# Fitting a nanobody to UPF0235 protein NH8B_0297

A leucine ends the chain of UPF0235 protein NH8B_0297, just beyond its last helix. That tail, the helix and the neighboring loops formed the site for the nanobody designs described here.

The target: MKTWLSCKDSVIRLTLHVQPGAKKTDLAGEHGGALKLRLAAPPVEGKANAMLLAWLAERFEVPKRDVVLLSGDKSRHKIVEIKLALDEAAVLARLGL

The starting nanobody: QVQLQESGGGLVQPGGSLRLSCAASGFTFSNSLMNWVRQAPEKGLEWVSAIWLGNGRTYYKDSVKGRFTVSRDNAKNTLYLQMNSLKPEDAAQYYCAKASRSYPNPFGYRGQGTQVTVSS

Predicted structure:
């Protein structure tokens, strides 16, 4: 069971530690119980958030409107919800974990 | 246009083995996350296994781990599922699937499926 992942009620909830300013968006293990993501985005909060949500939408192959930032607008610690019904193993597959 | 075509299903006894194949066309197969899903009578689709793009890290539902092996041949645009130690609960119509951008249908690109029947 992953502390950063919930798959319930036809939604996927991710707890992320997001580090902007990377050359390439990639997952980098766990940080304080969150899934660490290095994000290829400028460290400008609105732009980084938009690029994070777009990256997740592409990875999970859902429309961008189905990826919602629930918490962490101005924080590296973010909670994101994806409107998609998958079990845990399928989520790990989508993330390449 | 994405096309997927499964084959290799059949009737086996418990403990038996089958190898499923899936011929793919209409998309860049080597750059796609490919999945096996299954549907038992009166049930929804159940995710079974996936293989990542390129060199293909593999993923399995807990109930099939150690018994099923997913693989791909990118030169032949073909996905495989080797199923060993088959159990009655594995009986289902099996589909290979490419993830879809459409909600709520996460495996909207599927073939016709191939039937796996396990009986003593």
């Amino acid at each position: 069971m992953k502390t950063w992942l919930s798959c319930k009620d036809s939604v996927i909830r991710l707890t992320l530690h997001v580090q902007p300013g990377a050359k390439k968006t990639d997952l980098a293990g766990e940080h304080g119980g969150a899934l660490k993501l290095r994000l290829a985005a400028p460290p400008v909060e609105g732009k980084a958030n938009a690029m994070l949500l777009a990256w997740l939408a592409e990875r999970f192959e859902v429309p961008k409107r189905d990826v919602v930032l629930l918490s962490g607008d101005k924080s590296r610690h973010k909670i994101v919800e994806i409107k998609l019904a998958l079990d845990e193993a399928a989520v790990l597959a989508r993330l390449g974990l | 246009q994405v096309q997927l075509q499964e084959s290799g299903g059949g009737l086996v006894q418990p403990g038996g083995s089958l190898r499923l194949s899936c011929a793919a066309s209409g998309f860049t197969f080597s750059n796609s996350l490919m999945n096996w899903v299954r549907q038992a009578p009166e049930k929804g689709l159940e995710w079974v296994s996936a293989i990542w793009l390129g060199n293909g890290r593999t993923y399995y539902k807990d109930s099939v781990k150690g018994r099923f092996t997913v693989s791909r041949d990118n030169a032949k645009n073909t996905l495989y599922l080797q199923m060993n130690s088959l159990k009655p609960e594995d009986a289902a119509q099996y589909y290979c699937a490419k993830a879809s951008r459409s909600y709520p249908n996460p495996f909207g690109y599927r073939g016709q499926g191939t039937q796996v029947t396990v009986s003593s």

Every structure was computed and every verdict on binding came from a predicted interface, with nothing measured. A script chose the substitutions and applied them to the parent sequence, meaning the best design so far. Numbering runs sequentially along each chain, and substitutions always belong to the binder, whose three variable loops are CDR1, CDR2 and CDR3.

Design 1. Y59→S in CDR2 came with S102→H in CDR3. Y59 had rested against target L92, A93, G96 and L97, hydrogen bonding to the backbone of the last two, while S102 had no steady partner. The predicted verdict was detrimental. No reliable binding pose emerged, plausibly because serine is too short to cover the target's tail as tyrosine did.

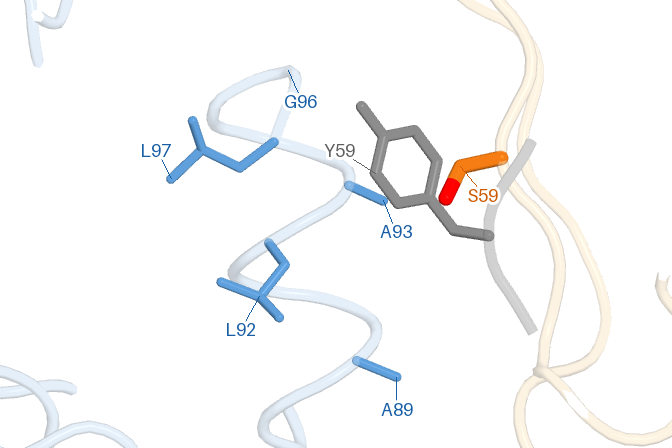
Y59→S is shown near target L92, A93, G96 and L97, with the old side chain gray, the new one orange and target residues blue. Throughout, dashed lines are the polar contacts of just the one model drawn; only those that persist from model to model count as bonds in the text.

Design 2. W52→N and Y59→I replaced two CDR2 aromatics lying against the target's final residues. In CDR3, Y103→Q changed a residue without steady contacts, and P106→F one that touched target L84 and R94. Together they were predicted to disfavor binding. The binder could not be placed confidently, perhaps because two broad rings had left the same patch.

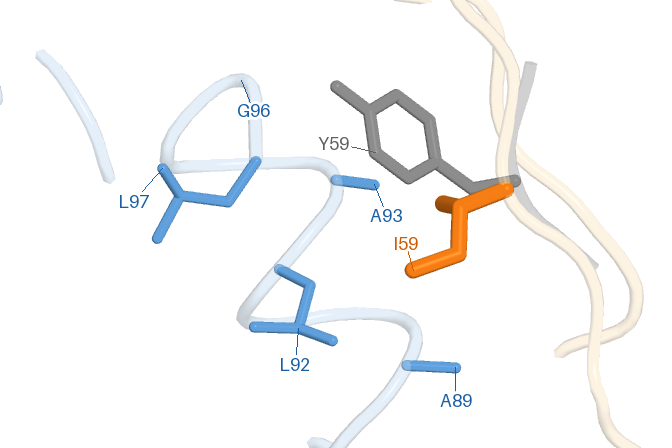
Y59→I is laid onto the parent's pose beside target L92, A93 and L97.

Design 3. A99→R, S100→K, Y103→H and F107→E all fell in CDR3. A99 and S100 had contacted target E61, F107 had leaned on target L86, and Y103 had no regular partner. With these substitutions, the complex was expected to be less stable. Its geometry was uncertain, but a charged glutamate would be a poor neighbor for the nonpolar L86.

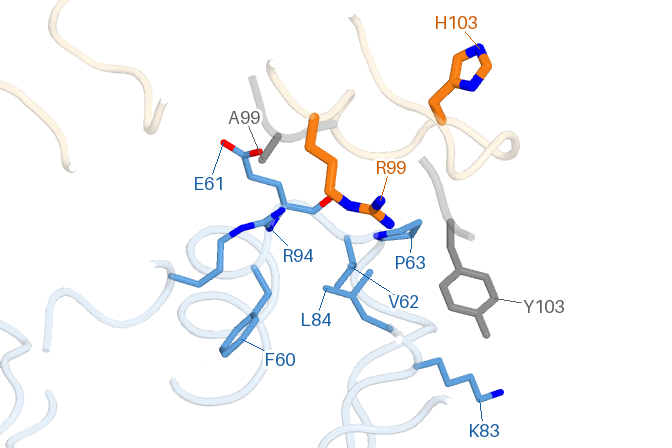
A99→R and Y103→H appear with target E61, V62, L84 and R94.

Design 4. L33→I altered a CDR1 contact with target R94, and F107→W enlarged the ring on target L86. The pair likely disfavored complex formation, according to the prediction. No dependable pose resulted. Both positions stayed hydrophobic, suggesting that shape mattered at one or both.

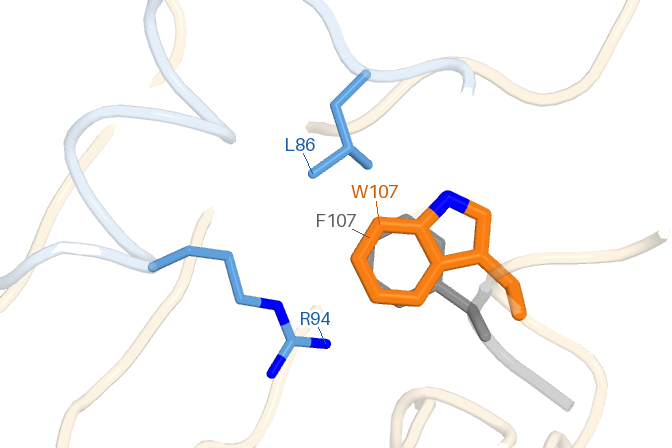
F107→W is drawn beside target L86 and R94.

Design 5. L53→S, at a CDR2 position without steady contacts, joined A99→P, P106→A and F107→Y. A99 had touched target E61, P106 target L84 and R94, and F107 target L86. Set against the parent sequence, this variant was a weaker predicted binder. It had no trustworthy pose, although losing P106 might have loosened the loop as well as removing nonpolar surface.

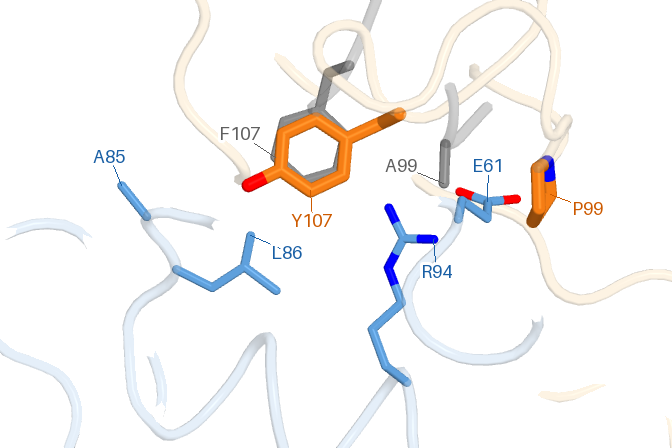
F107→Y and A99→P are shown with target E61, L86 and R94.

Design 6. K98→Y and R101→V removed two positive charges from CDR3. Both old residues had grazed target E61, and R101 also brushed target E58. The computed effect was unfavorable. The pose was unresolved, but the charges may have helped draw the loop toward those glutamates, since electrostatic attraction needs no tight contact.

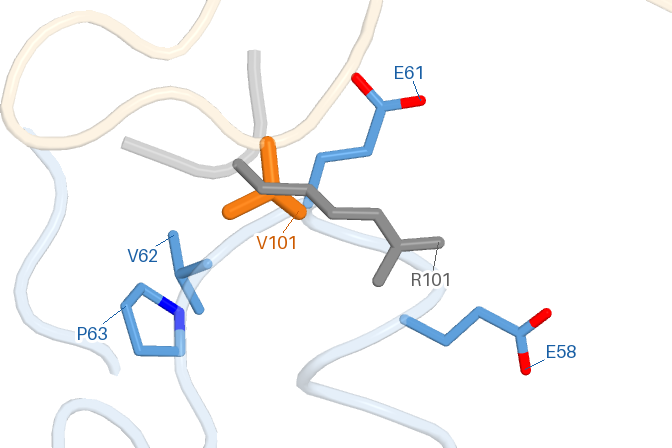
R101→V appears near target E58, E61, V62 and P63.

Design 7. W52→Q replaced the ring spanning target R59 and A93 through G96. Alongside it, A99→P and S100→D changed contacts with target E61, and F107→Y the contact with target L86. This set was predicted to favor binding and became the parent sequence. Q52 hydrogen bonded to the backbone of target A93, P99 met target E61 and R94, D100 only grazed E61, and Y107 stayed on L86. Binder R101 gained target V62, while binder K61 lost its salt bridge to target D87 and P106 left target L84. The new backbone bond may have helped, though no substitution was isolated.

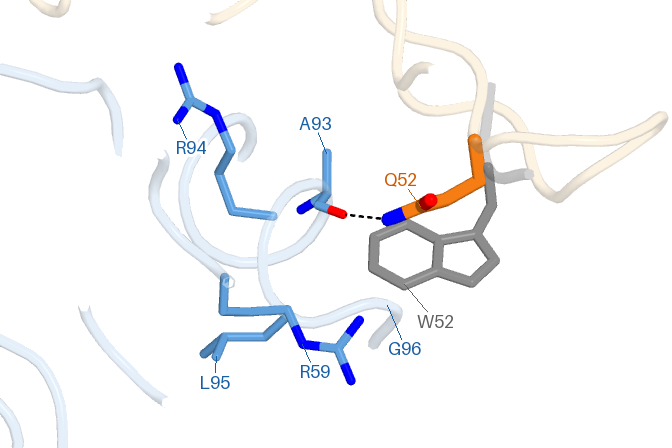
W52→Q is shown with target R59 and A93 through G96.

Design 8. Q52→R lengthened the side chain bonded to target A93, and S102→D put an acid at a position with no steady partner. Given both, the complex was predicted to be more stable, and they were carried forward. R52 bonded to the backbones of target A93 and R94 and lay against G96, despite the like charge of nearby target R59. Y107 gained target A90, while D102 stayed unengaged. Arginine suits the exposed carbonyls at a helix end, making it the likelier contributor, though it was not tested alone.

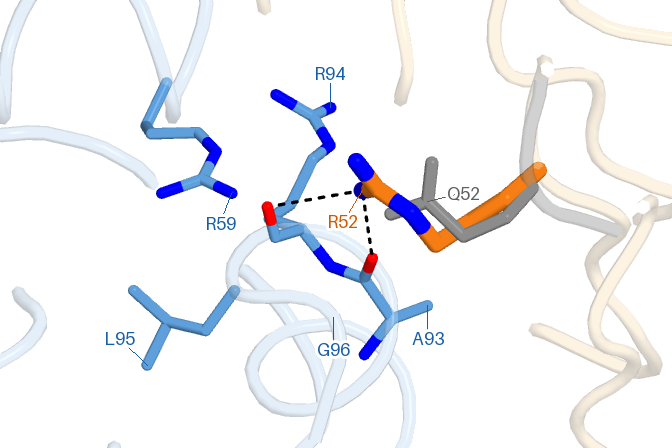
Q52→R is drawn among target R59, A93, R94 and G96.

Design 9. R57→W in CDR2 accompanied P104→L, N105→L and Y107→K in CDR3. R57 had rested on target L97, P104 had skimmed target E61, V62 and L84, and N105 had bonded to the backbone of target A85. Y107 had contacted target L86, D87 and A90. The prediction strongly disfavored complex formation. No credible pose remained, possibly because contacts on both sides of the site changed at once.

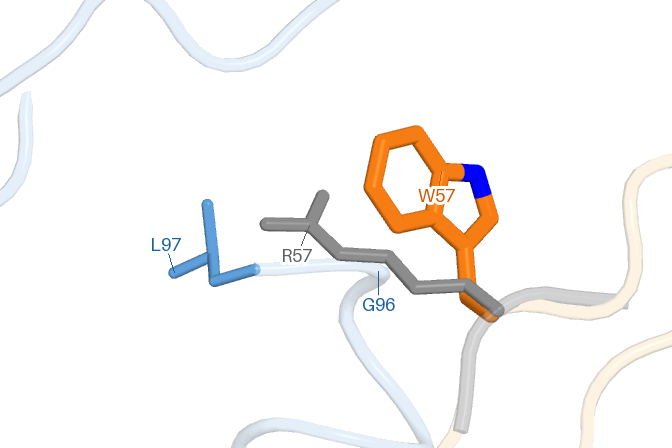
R57→W is laid onto the parent's pose near target G96 and L97.

Design 10. D100→L replaced a residue grazing target E61, and R101→S shortened one lying against target E61 and V62. Compared with the parent sequence, the variant was a roughly equivalent predicted binder and was not kept. L100 and S101 made only glancing contacts, and Y107 left target A90. However, D102 reached target P63 and formed a salt bridge with target R65, while P106 gained a backbone bond to target R94. Gains and losses may have cancelled.

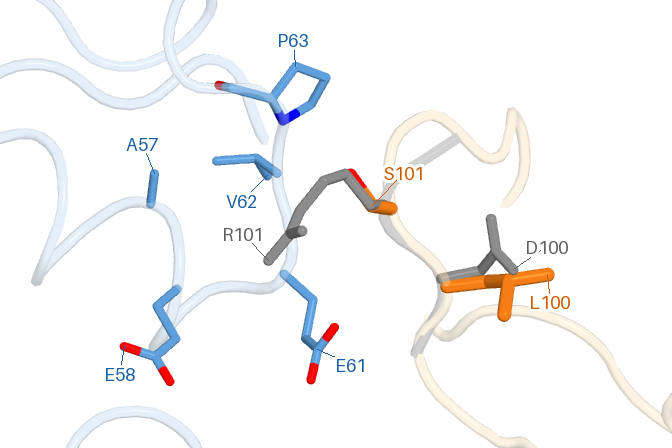
R101→S and D100→L appear with target E58, E61, V62 and P63.

Design 11. R52→Q, N55→S and R57→K in CDR2 were combined with N105→D. R52 had held the backbones of target A93 and R94, R57 had touched target L97, N105 had bonded to target A85, and N55 had no steady contact. The computed verdict was severely detrimental. Q52 kept only the A93 bond and D105 disengaged, although K57 bonded to the L97 backbone, Y59 gained target G96 and P106 bonded to target R94. A reduced hold by position 52 on the helix end was one plausible cause.

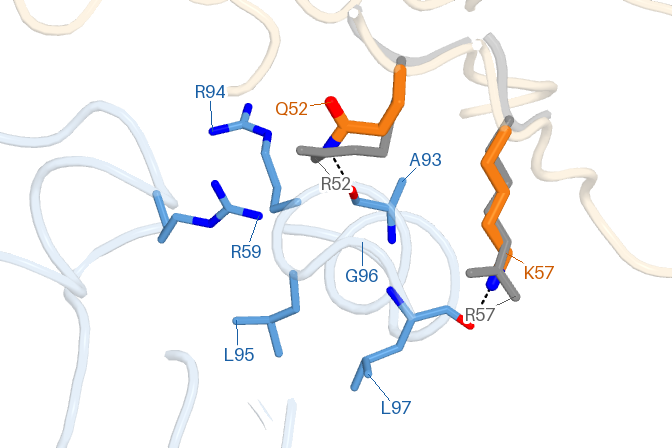
R52→Q and R57→K are shown beside target R59 and A93 through L97.

Design 12. Y103→S removed a CDR3 ring with no steady target contact, and N105→D charged the residue bonded to the backbone of target A85. These substitutions were predicted to disfavor binding heavily. The model found no convincing pose. Aspartate cannot donate asparagine's hydrogen bond, and Y103 may have supported the loop's shape, but the contacts did not settle the cause.

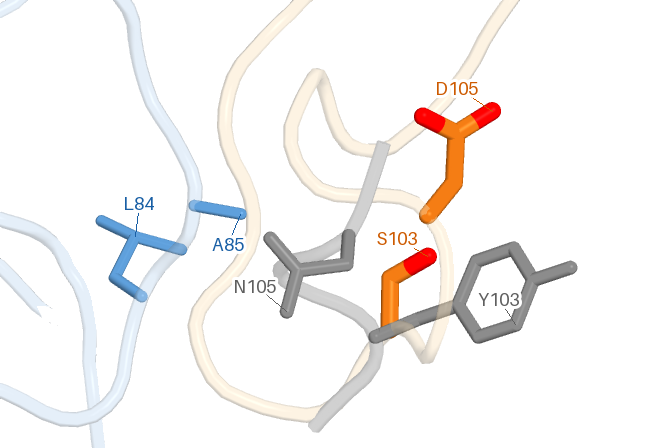
N105→D and Y103→S are drawn with target L84 and A85.

Design 13. R52→W, L53→P, D100→S and N105→D spanned two loops. R52 had bonded to target A93 and R94 and N105 to target A85, while D100 brushed target E61 and L53 had no lasting contact. With all four, the complex was expected to be far less stable. No pose was reliable. Tryptophan offers fewer hydrogen bond donors than arginine, and the adjacent proline might have distorted CDR2.

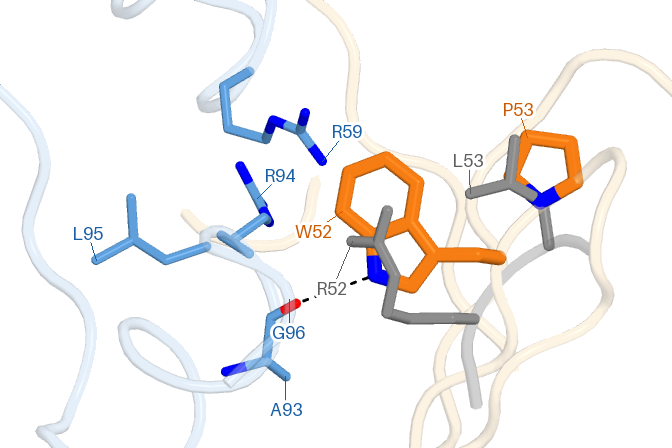
R52→W and L53→P appear near target R59, A93, R94 and G96.

Design 14. R52→W again replaced the arginine at the target's helix end, now with P99→H, where proline had nestled against target E61 and R94. In the model, the pair greatly disfavored complex formation and left the placement uncertain. This fit a preference for arginine at position 52, although histidine could have shared the blame.

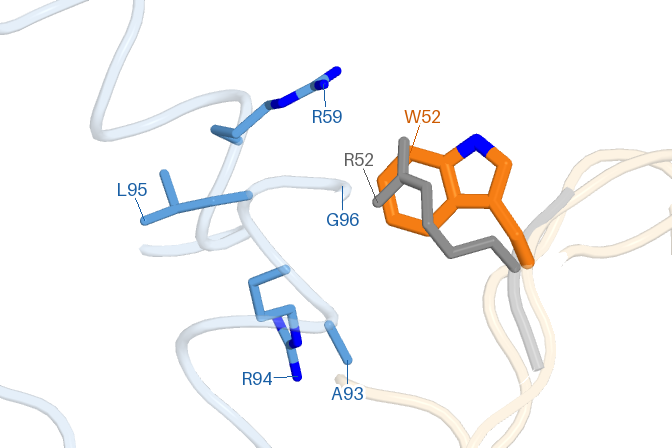
R52→W is shown with target R59 and A93 through G96.

Design 15. R57→H and R101→W exchanged two arginines for rings. R57 had lain on target L97, and R101 on target E61 and V62. Beside the parent sequence, this variant was a much weaker predicted binder. No clear pose emerged, but losing positive charge near target E61 and the chain's acidic terminus may have been costly.

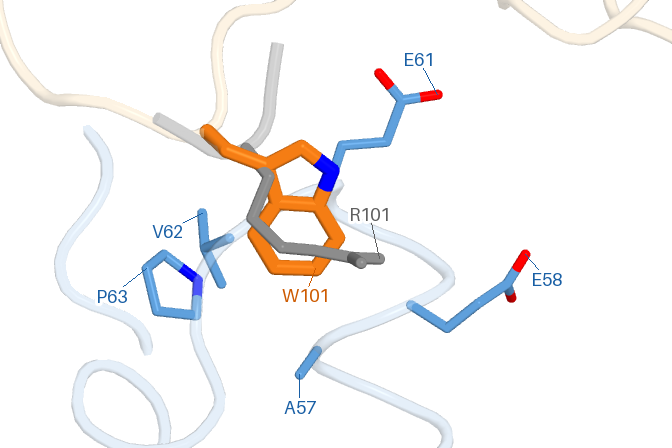
R101→W is drawn near target E58, E61, V62 and P63.

Design 16. R52→N shortened the side chain bonded to target A93 and R94, and R101→Y replaced the one against target E61 and V62. The predicted effect was sharply detrimental, with no dependable pose. Asparagine probably lacked the reach for both backbone bonds. Since serine at 101 had been tolerated in design 10, any harm from tyrosine might have reflected its bulk.

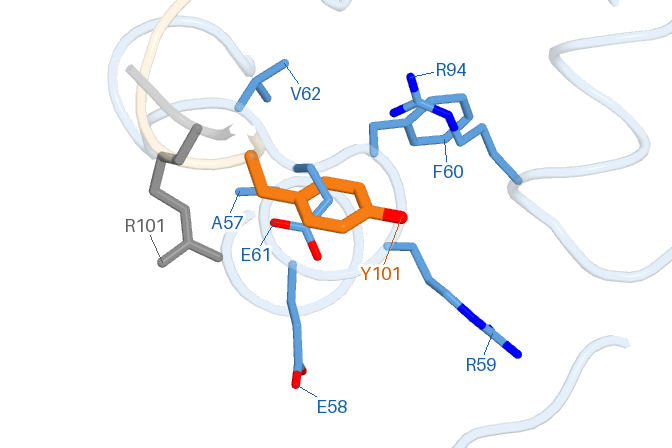
R101→Y is laid onto the parent's pose near target E58, E61 and V62.

Design 17. N105→D changed the residue bonded to target A85. Y107→F removed the hydroxyl from a residue that touched target L86 and A90 and bonded to the backbone of target D87. The pair had a roughly neutral influence on predicted binding, so the parent sequence stayed. D105 disengaged, F107 kept only L86, and binder L33 lost target A93. Both hydrogen bonds therefore seemed dispensable here, suggesting that N105→D alone did not explain designs 11 to 13.

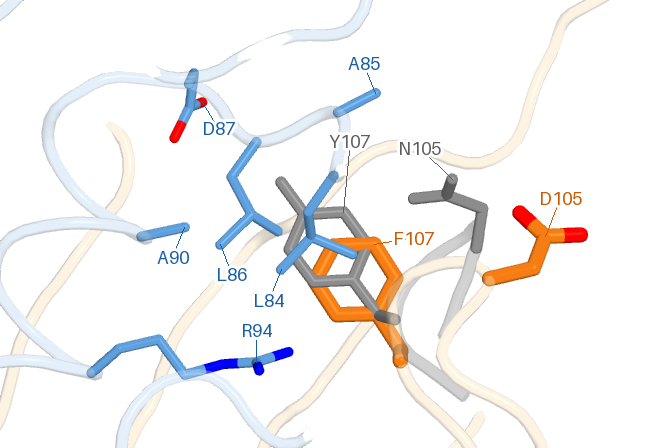
Y107→F and N105→D appear with target A85, L86, D87 and A90.

Design 18. R57→K replaced the arginine on target L97, and P99→K the proline against target E61 and R94. With both lysines, the complex was predicted to be more stable, and this became the parent sequence. K57 hydrogen bonded to the L97 backbone, while K99 bonded to the E61 backbone and lay along target E61 and L84. Y107 lost target A90. Lysine's nonpolar stem and charged tip plausibly suited these mixed surfaces, though the two contributions could not be separated.

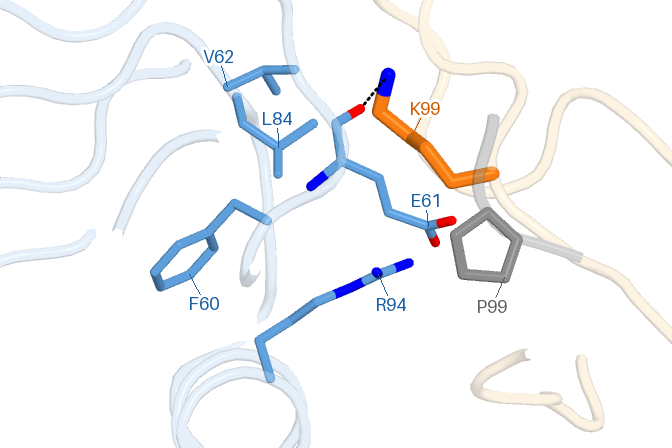
P99→K is shown among target E61, V62, L84 and R94.

Design 19. Y59→N, K99→T, R101→W and Y107→F came together. Y59 had covered target L92, A93 and L97, and K99 had engaged target E61 and L84. R101 had formed a salt bridge with target E58 and contacted E61 and V62, while Y107 only skimmed target L86 and A90. The prediction strongly disfavored complex formation and gave no reliable pose. Replacing three well-connected side chains probably removed too much of the interface.

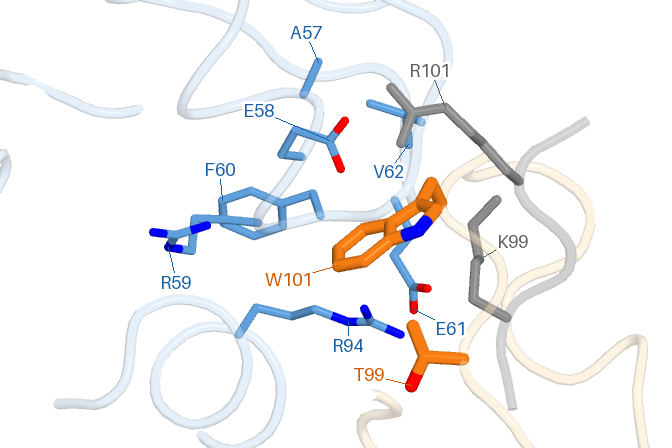
R101→W and K99→T are laid onto the parent's pose near target E58, E61, V62 and R94.

Design 18 was the best overall, with a confidently modelled interface and far better predicted binding than the start. Its net substitutions were W52→R, R57→K, A99→K, S100→D, S102→D and F107→Y.

The final nanobody: QVQLQESGGGLVQPGGSLRLSCAASGFTFSNSLMNWVRQAPEKGLEWVSAIRLGNGKTYYKDSVKGRFTVSRDNAKNTLYLQMNSLKPEDAAQYYCAKKDRDYPNPYGYRGQGTQVTVSS

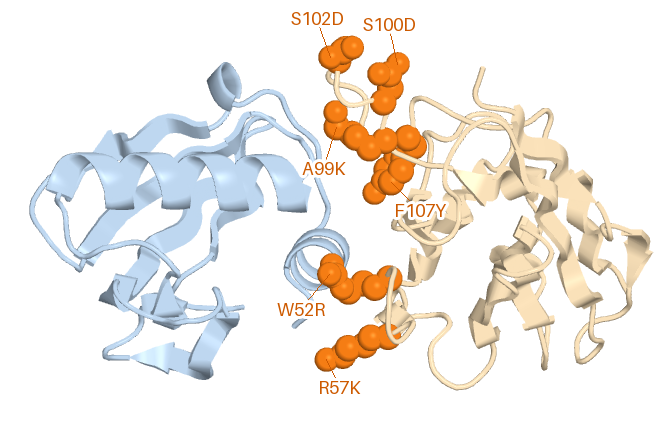
The whole final complex is shown with the target pale blue, the binder pale orange and the side chains that differ from the start as orange spheres.

The predictions favored a binder that reached the target's exposed backbone with long, positively charged side chains. In CDR2, that meant arginine at 52 for target A93 and R94 and lysine at 57 for target L97, with tyrosine at 59 covering the tail. In CDR3, lysine at 99 and arginine at 101 suited the acidic stretch around target E58 and E61. Nonpolar contacts completed the interface, with binder L33 on target A93 and R94, framework W47 on target A89 and A90, and P106 on target L84 and L86.

Binder positions 100 and 105 appeared more forgiving, and 107 accepted phenylalanine or tyrosine. The predictions disfavored every design that removed binder Y59, replaced R52 once it was present, or put an aromatic ring at 101. Because substitutions always arrived in groups, each of these preferences remained an inference.